Antibody Fv variants against DNA polymerase III subunit beta

The target is bacterial DNA polymerase III subunit beta: MKTISKDLLNEITRRLVAEFHPELVILFGSHAWGEPGKDSDLDLMVIVSPSDLSEYERAVRGHACLSGLGVPKDVIVKTRAEFDFFRGVRASLEYRIAERGRVLYERSPETARAELAYQGAT

The starting Fv, with each chain numbered sequentially, is: VH: QVQLVQSGAEVKKPGASVKVSCKASGYTFTGYSINWVRQAPGQGLEWMGEIDLVIDALYYDEKFQGRVTMTRDTSISTAYMELSRLRSDDTAVYYCARQAYTVNDRSVYWGQGTTVTVSS VL: DIQMTQSPSFLSASVGDRVTITCRASQSFFDDLAWYQQKPEKAPKRLIYKISTLDSGVPSRFSGSGSGTEFTLTISSLQPEDFATYYCQQSNIAPSTFGQGTKLEIK

In silico complex, binder last:
């Protein structure tokens, strides 16, 4: 069985969390639905708070922060609002990710509460 | 409703192997992870490993010295844990637990436990 | 491996008391920290995941907090059904590890 090591998933997660401070990091595509090929990309969805960057610019940063890991990867970075807009649409990628994607990271209520208190001080 | 039903109690001699089954119902079996946890009499919980059916990944605790094997049969929605070269300190209750890792489901459900007794 | 050490190992308390159980990790991890309750001859029941998120159906008297290497479970007003053994668990770094447990007994 070709498998993704937990160490690799943890490193991917660490880098994406440091880069984006996201709400969620989700593995999707063939590695999540059980159809990985030898050359399959690691497909990653990063869900962030509102951002002034375009979706393309966010994806470029995501790809760059994962450089040097030695596996093909594809990174999509969406705001919560962008993701949630399609989440209920059964034909959408967002629906499929919400149902079958593997959550690698989720921001804790404790971390979210601390961030809100800090933002309120500014 | 989600249910995990484990195989019955086992009595084994040192050196033998045991294979515990965990039959799932009430959900899509291949959409979730199965963890195996044991508890020796009067002791705490001990994680043994995980079979992640979503990404087809296996994780074992190295302290079992390559003695544990986790498998599944998707045709009957059943996960298995096999522990070989049994010792008396392997006497424990063995649990399976379904772990969800999706946006829509973060639940965990536990089997009823399987008592394995290893004695001469 | 990350060792999880709970304190106290035993706690005697009365109904209505506020109870705090501490879990200390030997090294830091992200935030996949859970608290379990276990009653004799029963499977464990998860109360809290991701440090502070209550599981569905868990009473609000249970709360979790912490960061870095130190985490706490608090029961704000102890009820008769809360006498059990409590475990913390980290699941970020393989192998996943449990604390040794805290047995909460009626005084």
């Amino acid at each position: 069985m070709k498998t993704i090591s937990k160490d690799l998933l943890n490193e991917i997660t660490r880098r994406l969390v440091a880069e984006f401070h996201p709400e969620l990091v989700i593995l999707f595509g063939s590695h999540a639905w059980g159809e990985p090929g030898k050359d399959s990309d690691l497909d990653l969805m990063v869900i962030v708070s509102p951002s002034d960057l375009s979706e393309y610019e966010r994806a470029v940063r995501g790809h760059a922060c994962l450089s040097g890991l030695g596996v093909p990867k594809d990174v999509i970075v969406k705001t919560r609002a962008e993701f949630d807009f399609f989440r209920g649409v059964r034909a959408s990628l967002e629906y499929r990710i919400a149902e079958r994607g593997r959550v690698l990271y989720e921001r804790s209520p404790e971390t979210a509460r601390a961030e809100l208190a800090y933002q309120g001080a500014t | 409703q989600v249910q995990l039903v484990q195989s019955g109690a086992e009595v084994k001699k040192p050196g033998a192997s045991v294979k515990v089954s965990c039959k799932a119902s009430g959900y899509t079996f291949t959409g979730y992870s199965i963890n195996w946890v044991r508890q020796a009499p009067g002791q705490g919980l001990e994680w043994m490993g995980e079979i992640d059916l979503v990404i087809d990944a296996l994780y074992y605790d190295e302290k079992f010295q390559g003695r544990v094997t986790m498998t599944r049969d998707t045709s009957i929605s059943t996960a298995y844990m096999e522990l070989s070269r049994l010792r008396s300190d392997d006497t424990a209750v063995y649990y399976c637990a379904r772990q969800a890792y999706t946006v829509n489901d973060r639940s965990v459900y536990w089997g009823q436990g399987t008592t394995v007794t290893v004695s001469s | 491996d990350i060792q999880m050490t709970q304190s106290p190992s035993f706690l005697s308390a009365s109904v209505g008391d506020r109870v705090t159980i501490t879990c200390r990790a030997s090294q830091s991890f992200f935030d996949d920290l859970a608290w379990y309750q276990q009653k004799p001859e029963k499977a464990p029941k998860r109360l809290i995941y991701k440090i502070s998120t209550l599981d569905s159906g868990v009473p609000s008297r249970f709360s979790g907090s912490g960061s870095g290497t130190e985490f706490t479970l608090t029961i704000s007003s102890l009820q008769p059904e809360d006498f059990a053994t409590y475990y913390c668990q980290q699941s970020n770094i393989a192998p996943s590890t449990f604390g040794q447990g805290t047995k909460l007994e009626i005084k």

Nothing here is measured at the bench; all structures and effects are computed predictions.

Heavy T102R sends computed binding sharply down. In CDR-H3, heavy Thr102 rests against Glu99 and Arg100 on a target helix. The mutant cannot be placed reliably on the target, so its contacts are unknown, but a long cation may fit poorly beside target Arg100.

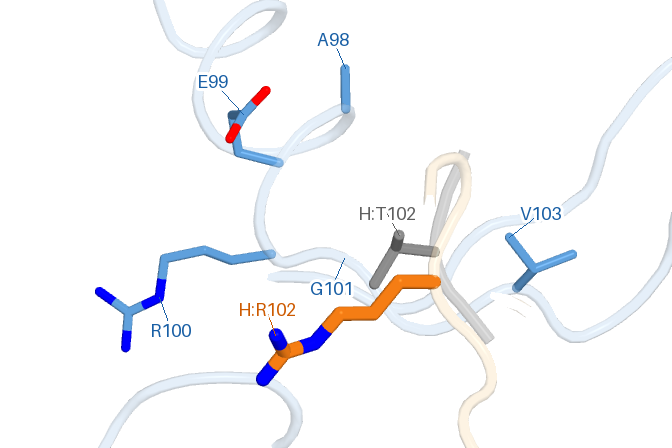
Heavy T102R is shown with the old side chain in gray, the new one in orange, and target residues including Glu99 and Arg100 in blue. Dashes in these pictures mark polar contacts in a single prediction; the text follows the consensus of the predictions, so the two can differ.

With heavy T102W, computed binding also goes far down. The threonine's helix contacts again give way to an uncertain binding mode. Arginine and tryptophan differ in chemistry but are both large, which suggests that this site has little room.

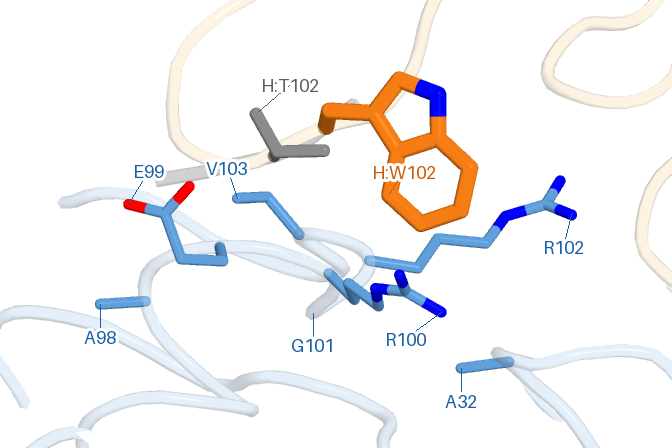
Heavy T102W is shown with target Ala32 and Ala98 through Val103.

Heavy R106F brings computed binding steeply down. This CDR-H3 arginine forms a salt bridge with Glu106 on a target strand, and the mutant yields no trustworthy complex. Phenylalanine cannot pair with a carboxylate, so the missing charge is a likely cause.

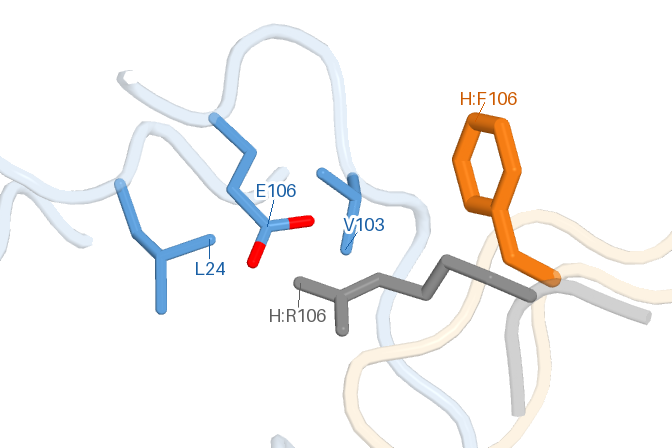
Heavy R106F is shown with target Leu24, Val103 and Glu106.

Heavy I55T leaves computed binding about level. In CDR-H2, isoleucine touches target Leu27, His31 and Arg102, whereas the smaller, more polar threonine keeps only His31. Nearby, heavy Val54 gains target Trp33 and heavy Asp56 loses target Met1. The isoleucine's wider reach appears dispensable, and the starting design is retained.

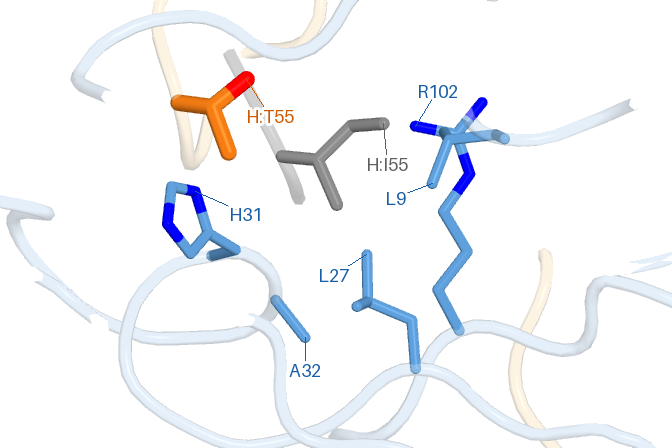
Heavy I55T is shown with target residues including Leu27, His31 and Arg102.

For heavy Y59K, computed binding goes down by a wide margin. The CDR-H2 tyrosine lies against target Lys6, while the mutant has no dependable placement. Replacing an aromatic ring with a cation beside that lysine plausibly trades packing for repulsion.

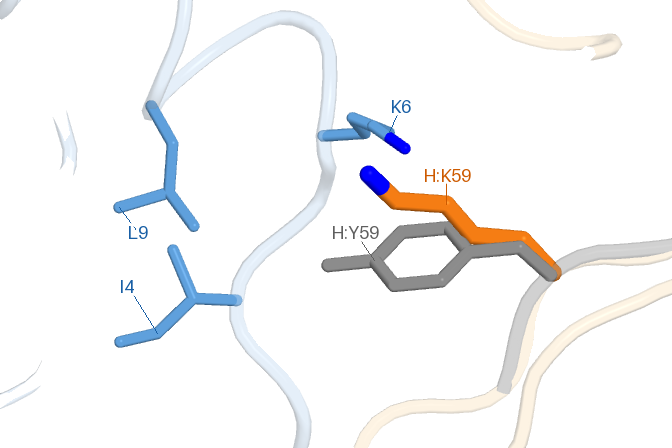
Heavy Y59K is laid onto the earlier design's pose, with target Ile4, Lys6 and Leu9.

Light F30E barely moves computed binding and is not kept. The CDR-L1 phenylalanine contacts target Thr13 and Arg14, but glutamate finds no lasting partner. Heavy Glu50 loses its salbridge-forming contact with target Lys6, heavy Ile55 exchanges target His31 and Arg102 for Leu9, and heavy Val54 picks up target Arg102. Either the ring contributes little or these shifts offset its loss.

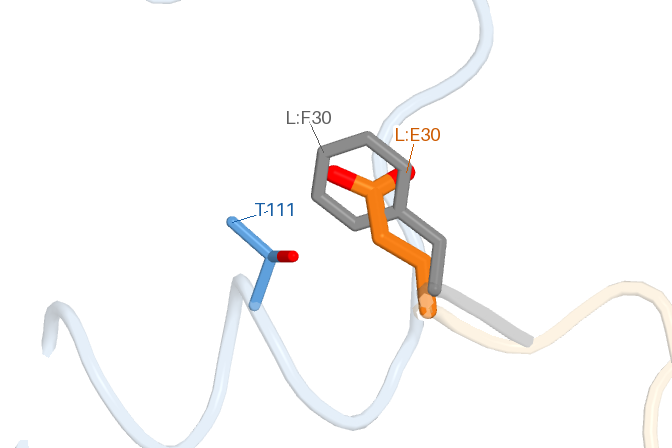
Light F30E is shown with target Thr111, the old binder being laid onto the new pose.

After light K50W, computed binding is essentially unchanged. The CDR-L2 lysine only grazes target Glu106 and Ser108, whereas tryptophan settles against target Val103 and Glu106. Heavy Ile55 and Tyr101 both lose their packing with target Arg102, which may cancel any benefit from the larger surface. Lysine stays.

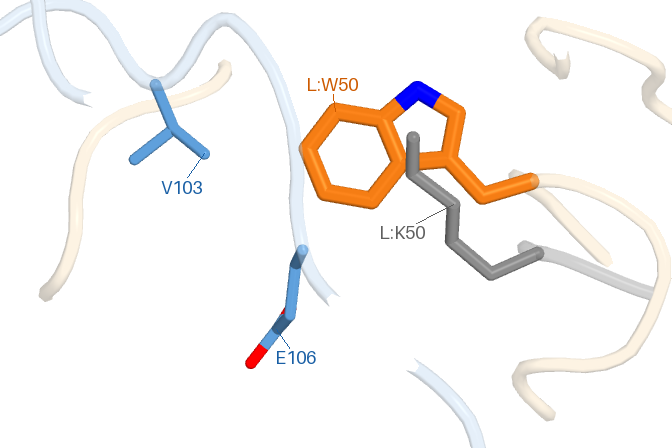
Light K50W is shown with target Val103 and Glu106.

Light T53S likewise holds computed binding steady and is set aside. The CDR-L2 threonine just brushes target Pro109, and serine makes no consistent contact, so the extra methyl group seems unimportant. A backbone hydrogen bond appears between light Ser91 and target Lys6 without evident benefit.

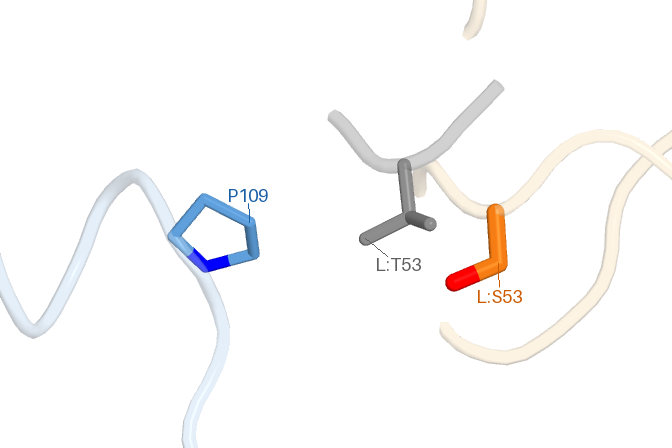
Light T53S is shown with target Pro109.

With heavy V54Q, computed binding goes up. Valine at this CDR-H2 position touches target Ala32; glutamine instead hydrogen-bonds to the backbone of target Arg100 and lies along target Arg102, while heavy Ile55 releases target His31. The longer, polar side chain may help through either new contact. This mutant becomes the best design so far.

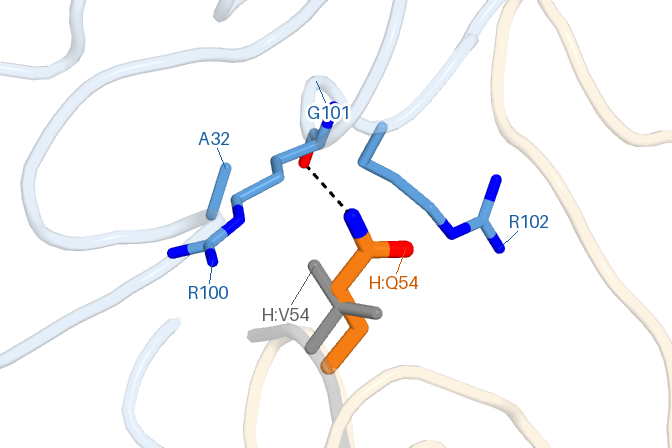
Heavy V54Q is shown with target Ala32, Arg100, Gly101 and Arg102.

On that background, heavy N104D takes computed binding down. The CDR-H3 asparagine hydrogen-bonds to target Arg87 and Glu99, and both packs against target Ala98 and bonds to its backbone. Aspartate makes only a salt bridge with Arg87. Its side chain cannot donate hydrogen bonds and may be repelled by Glu99, so the ion pair seems a poor substitute for the amide's network.

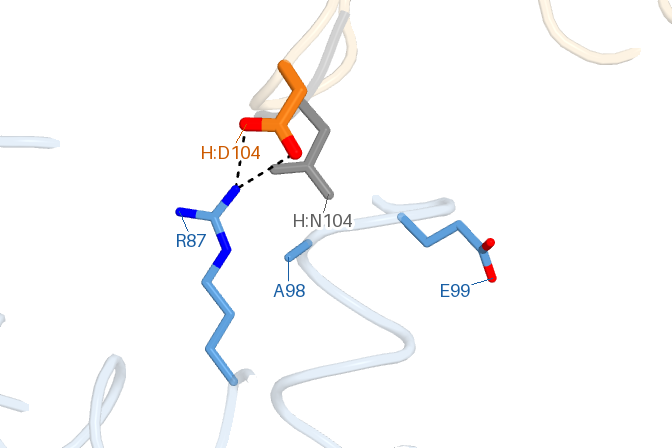
Heavy N104D is shown with target Arg87, Ala98 and Glu99.

Light F30N moves computed binding up. In the best design so far, light Phe30 contacts target Thr13, Val17 and Tyr105, of which asparagine retains just Tyr105. The contacts do not explain the gain. Since glutamate made no difference on the starting background, a small neutral polar residue may suit this site better than a ring or a charge. The mutation is carried forward with heavy V54Q.

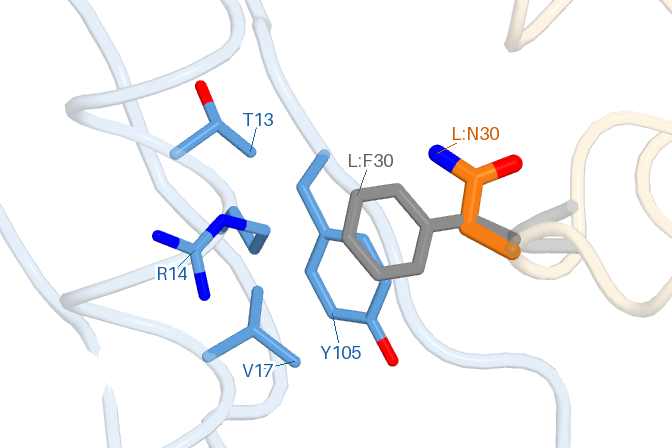
Light F30N is shown with target Thr13, Arg14, Val17 and Tyr105.

Heavy Q54L pushes computed binding down. Leucine touches target Ala32, Arg100 and Arg102 but cannot make glutamine's hydrogen bond to the Arg100 backbone. Light Lys50 also loses the packing it now has with target Glu106 and Ser108. The decline could reflect the local change, the light-chain losses or both.

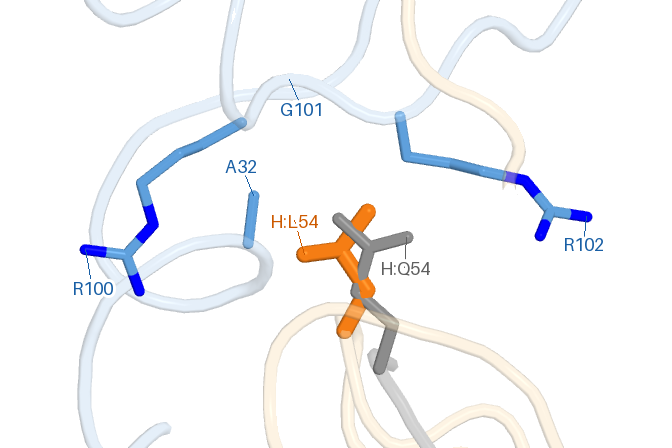
Heavy Q54L is shown with target Ala32 and Arg100 through Arg102.

For light P95T, computed binding goes up. Neither proline nor threonine at this CDR-L3 position touches the target consistently. However, heavy Gln54 adds a hydrogen bond to the backbone of target Gly101, and heavy Tyr59 gains packing with target Thr3 and a hydrogen bond to the backbone of target Ile4. The effect is probably indirect, perhaps because removing the rigid proline lets neighboring loops resettle. The mutation joins heavy V54Q and light F30N in the best design so far.

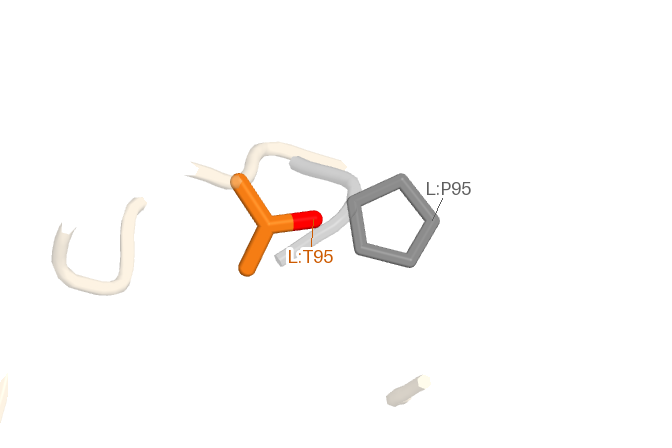
Light P95T is shown with the old binder laid onto the new pose and no target residue near enough to draw.

Heavy Q54I leaves computed binding about the same, and glutamine is kept. Isoleucine gives up the hydrogen bonds to the backbone of target Arg100 and Gly101 while touching target Ala32 and Arg102. Those bonds therefore seem unnecessary, at least on this background, and polarity alone cannot explain the results with valine and leucine. Side-chain shape or the presence of light Thr95 may matter.

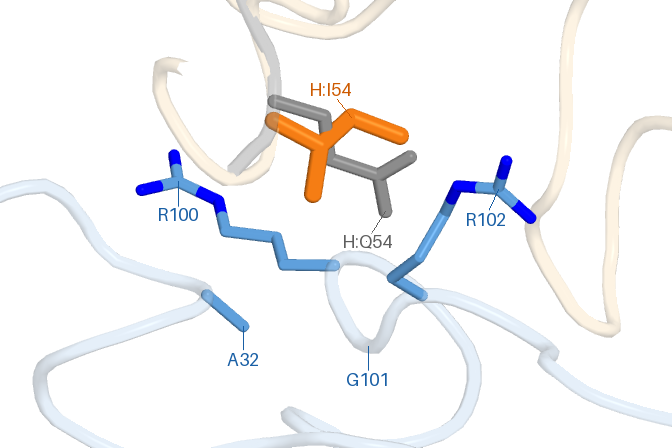
Heavy Q54I is shown with target Ala32, Arg100, Gly101 and Arg102.

With light I93V, computed binding shows no clear change. Both hydrophobic side chains contact target Leu9 and Leu104 from CDR-L3, so the shorter one appears sufficient. Heavy Gln54 trades its hydrogen bond to target Gly101 for a main-chain bond with target Gly34, and both it and heavy Ile55 stop packing against target Arg102. The mutation is not adopted.

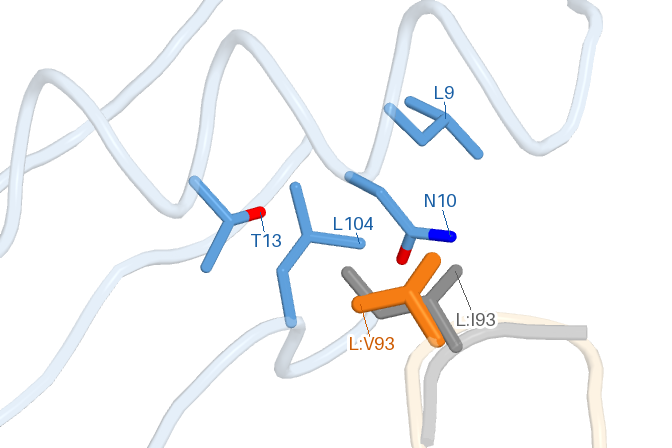
Light I93V is shown with target Leu9, Asn10, Thr13 and Leu104.

The best design overall carries heavy V54Q and light F30N/P95T, and its computed binding is far above that of the start, with a confidently predicted interface. Its sequence is: VH: QVQLVQSGAEVKKPGASVKVSCKASGYTFTGYSINWVRQAPGQGLEWMGEIDLQIDALYYDEKFQGRVTMTRDTSISTAYMELSRLRSDDTAVYYCARQAYTVNDRSVYWGQGTTVTVSS VL: DIQMTQSPSFLSASVGDRVTITCRASQSFNDDLAWYQQKPEKAPKRLIYKISTLDSGVPSRFSGSGSGTEFTLTISSLQPEDFATYYCQQSNIATSTFGQGTKLEIK

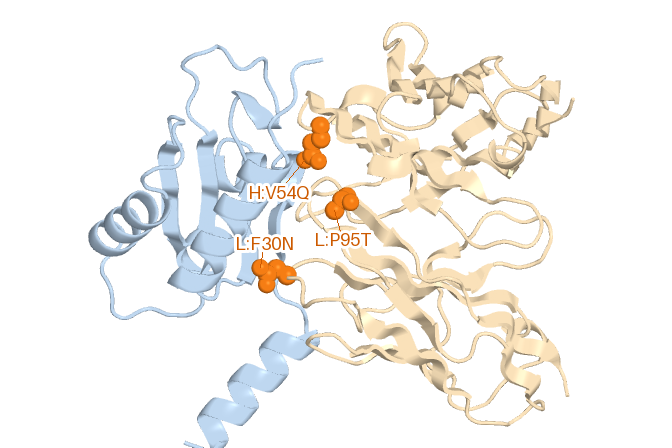
The final complex is shown with the target in pale blue, the binder in pale orange, and the side chains changed by heavy V54Q and light F30N/P95T as orange spheres.

The predictions favor a binder anchored by CDR-H3 along target Ala98 to Glu106. Heavy Tyr101 and Val103 pair their backbones with target Val103 and Ala98, respectively. Around them, the preferred side chains are a compact threonine at heavy 102, a neutral amide at heavy 104, and an arginine at heavy 106 facing target Glu106. In CDR-H2, heavy Asp52 pairs with target Arg102, heavy 54 accepts glutamine or isoleucine, and heavy 59 favors tyrosine against the target's N-terminal segment.

On the light chain, the predictions favor asparagine at 30, threonine over proline at 95, and either isoleucine or valine at 93 against target Leu9 and Leu104. Heavy 55 and light 50 and 53 tolerate the substitutions tried. The changes predicted to weaken binding most are bulk at heavy 102, phenylalanine in place of the cation at heavy 106 and lysine at heavy 59, followed by aspartate at heavy 104 and leucine at heavy 54.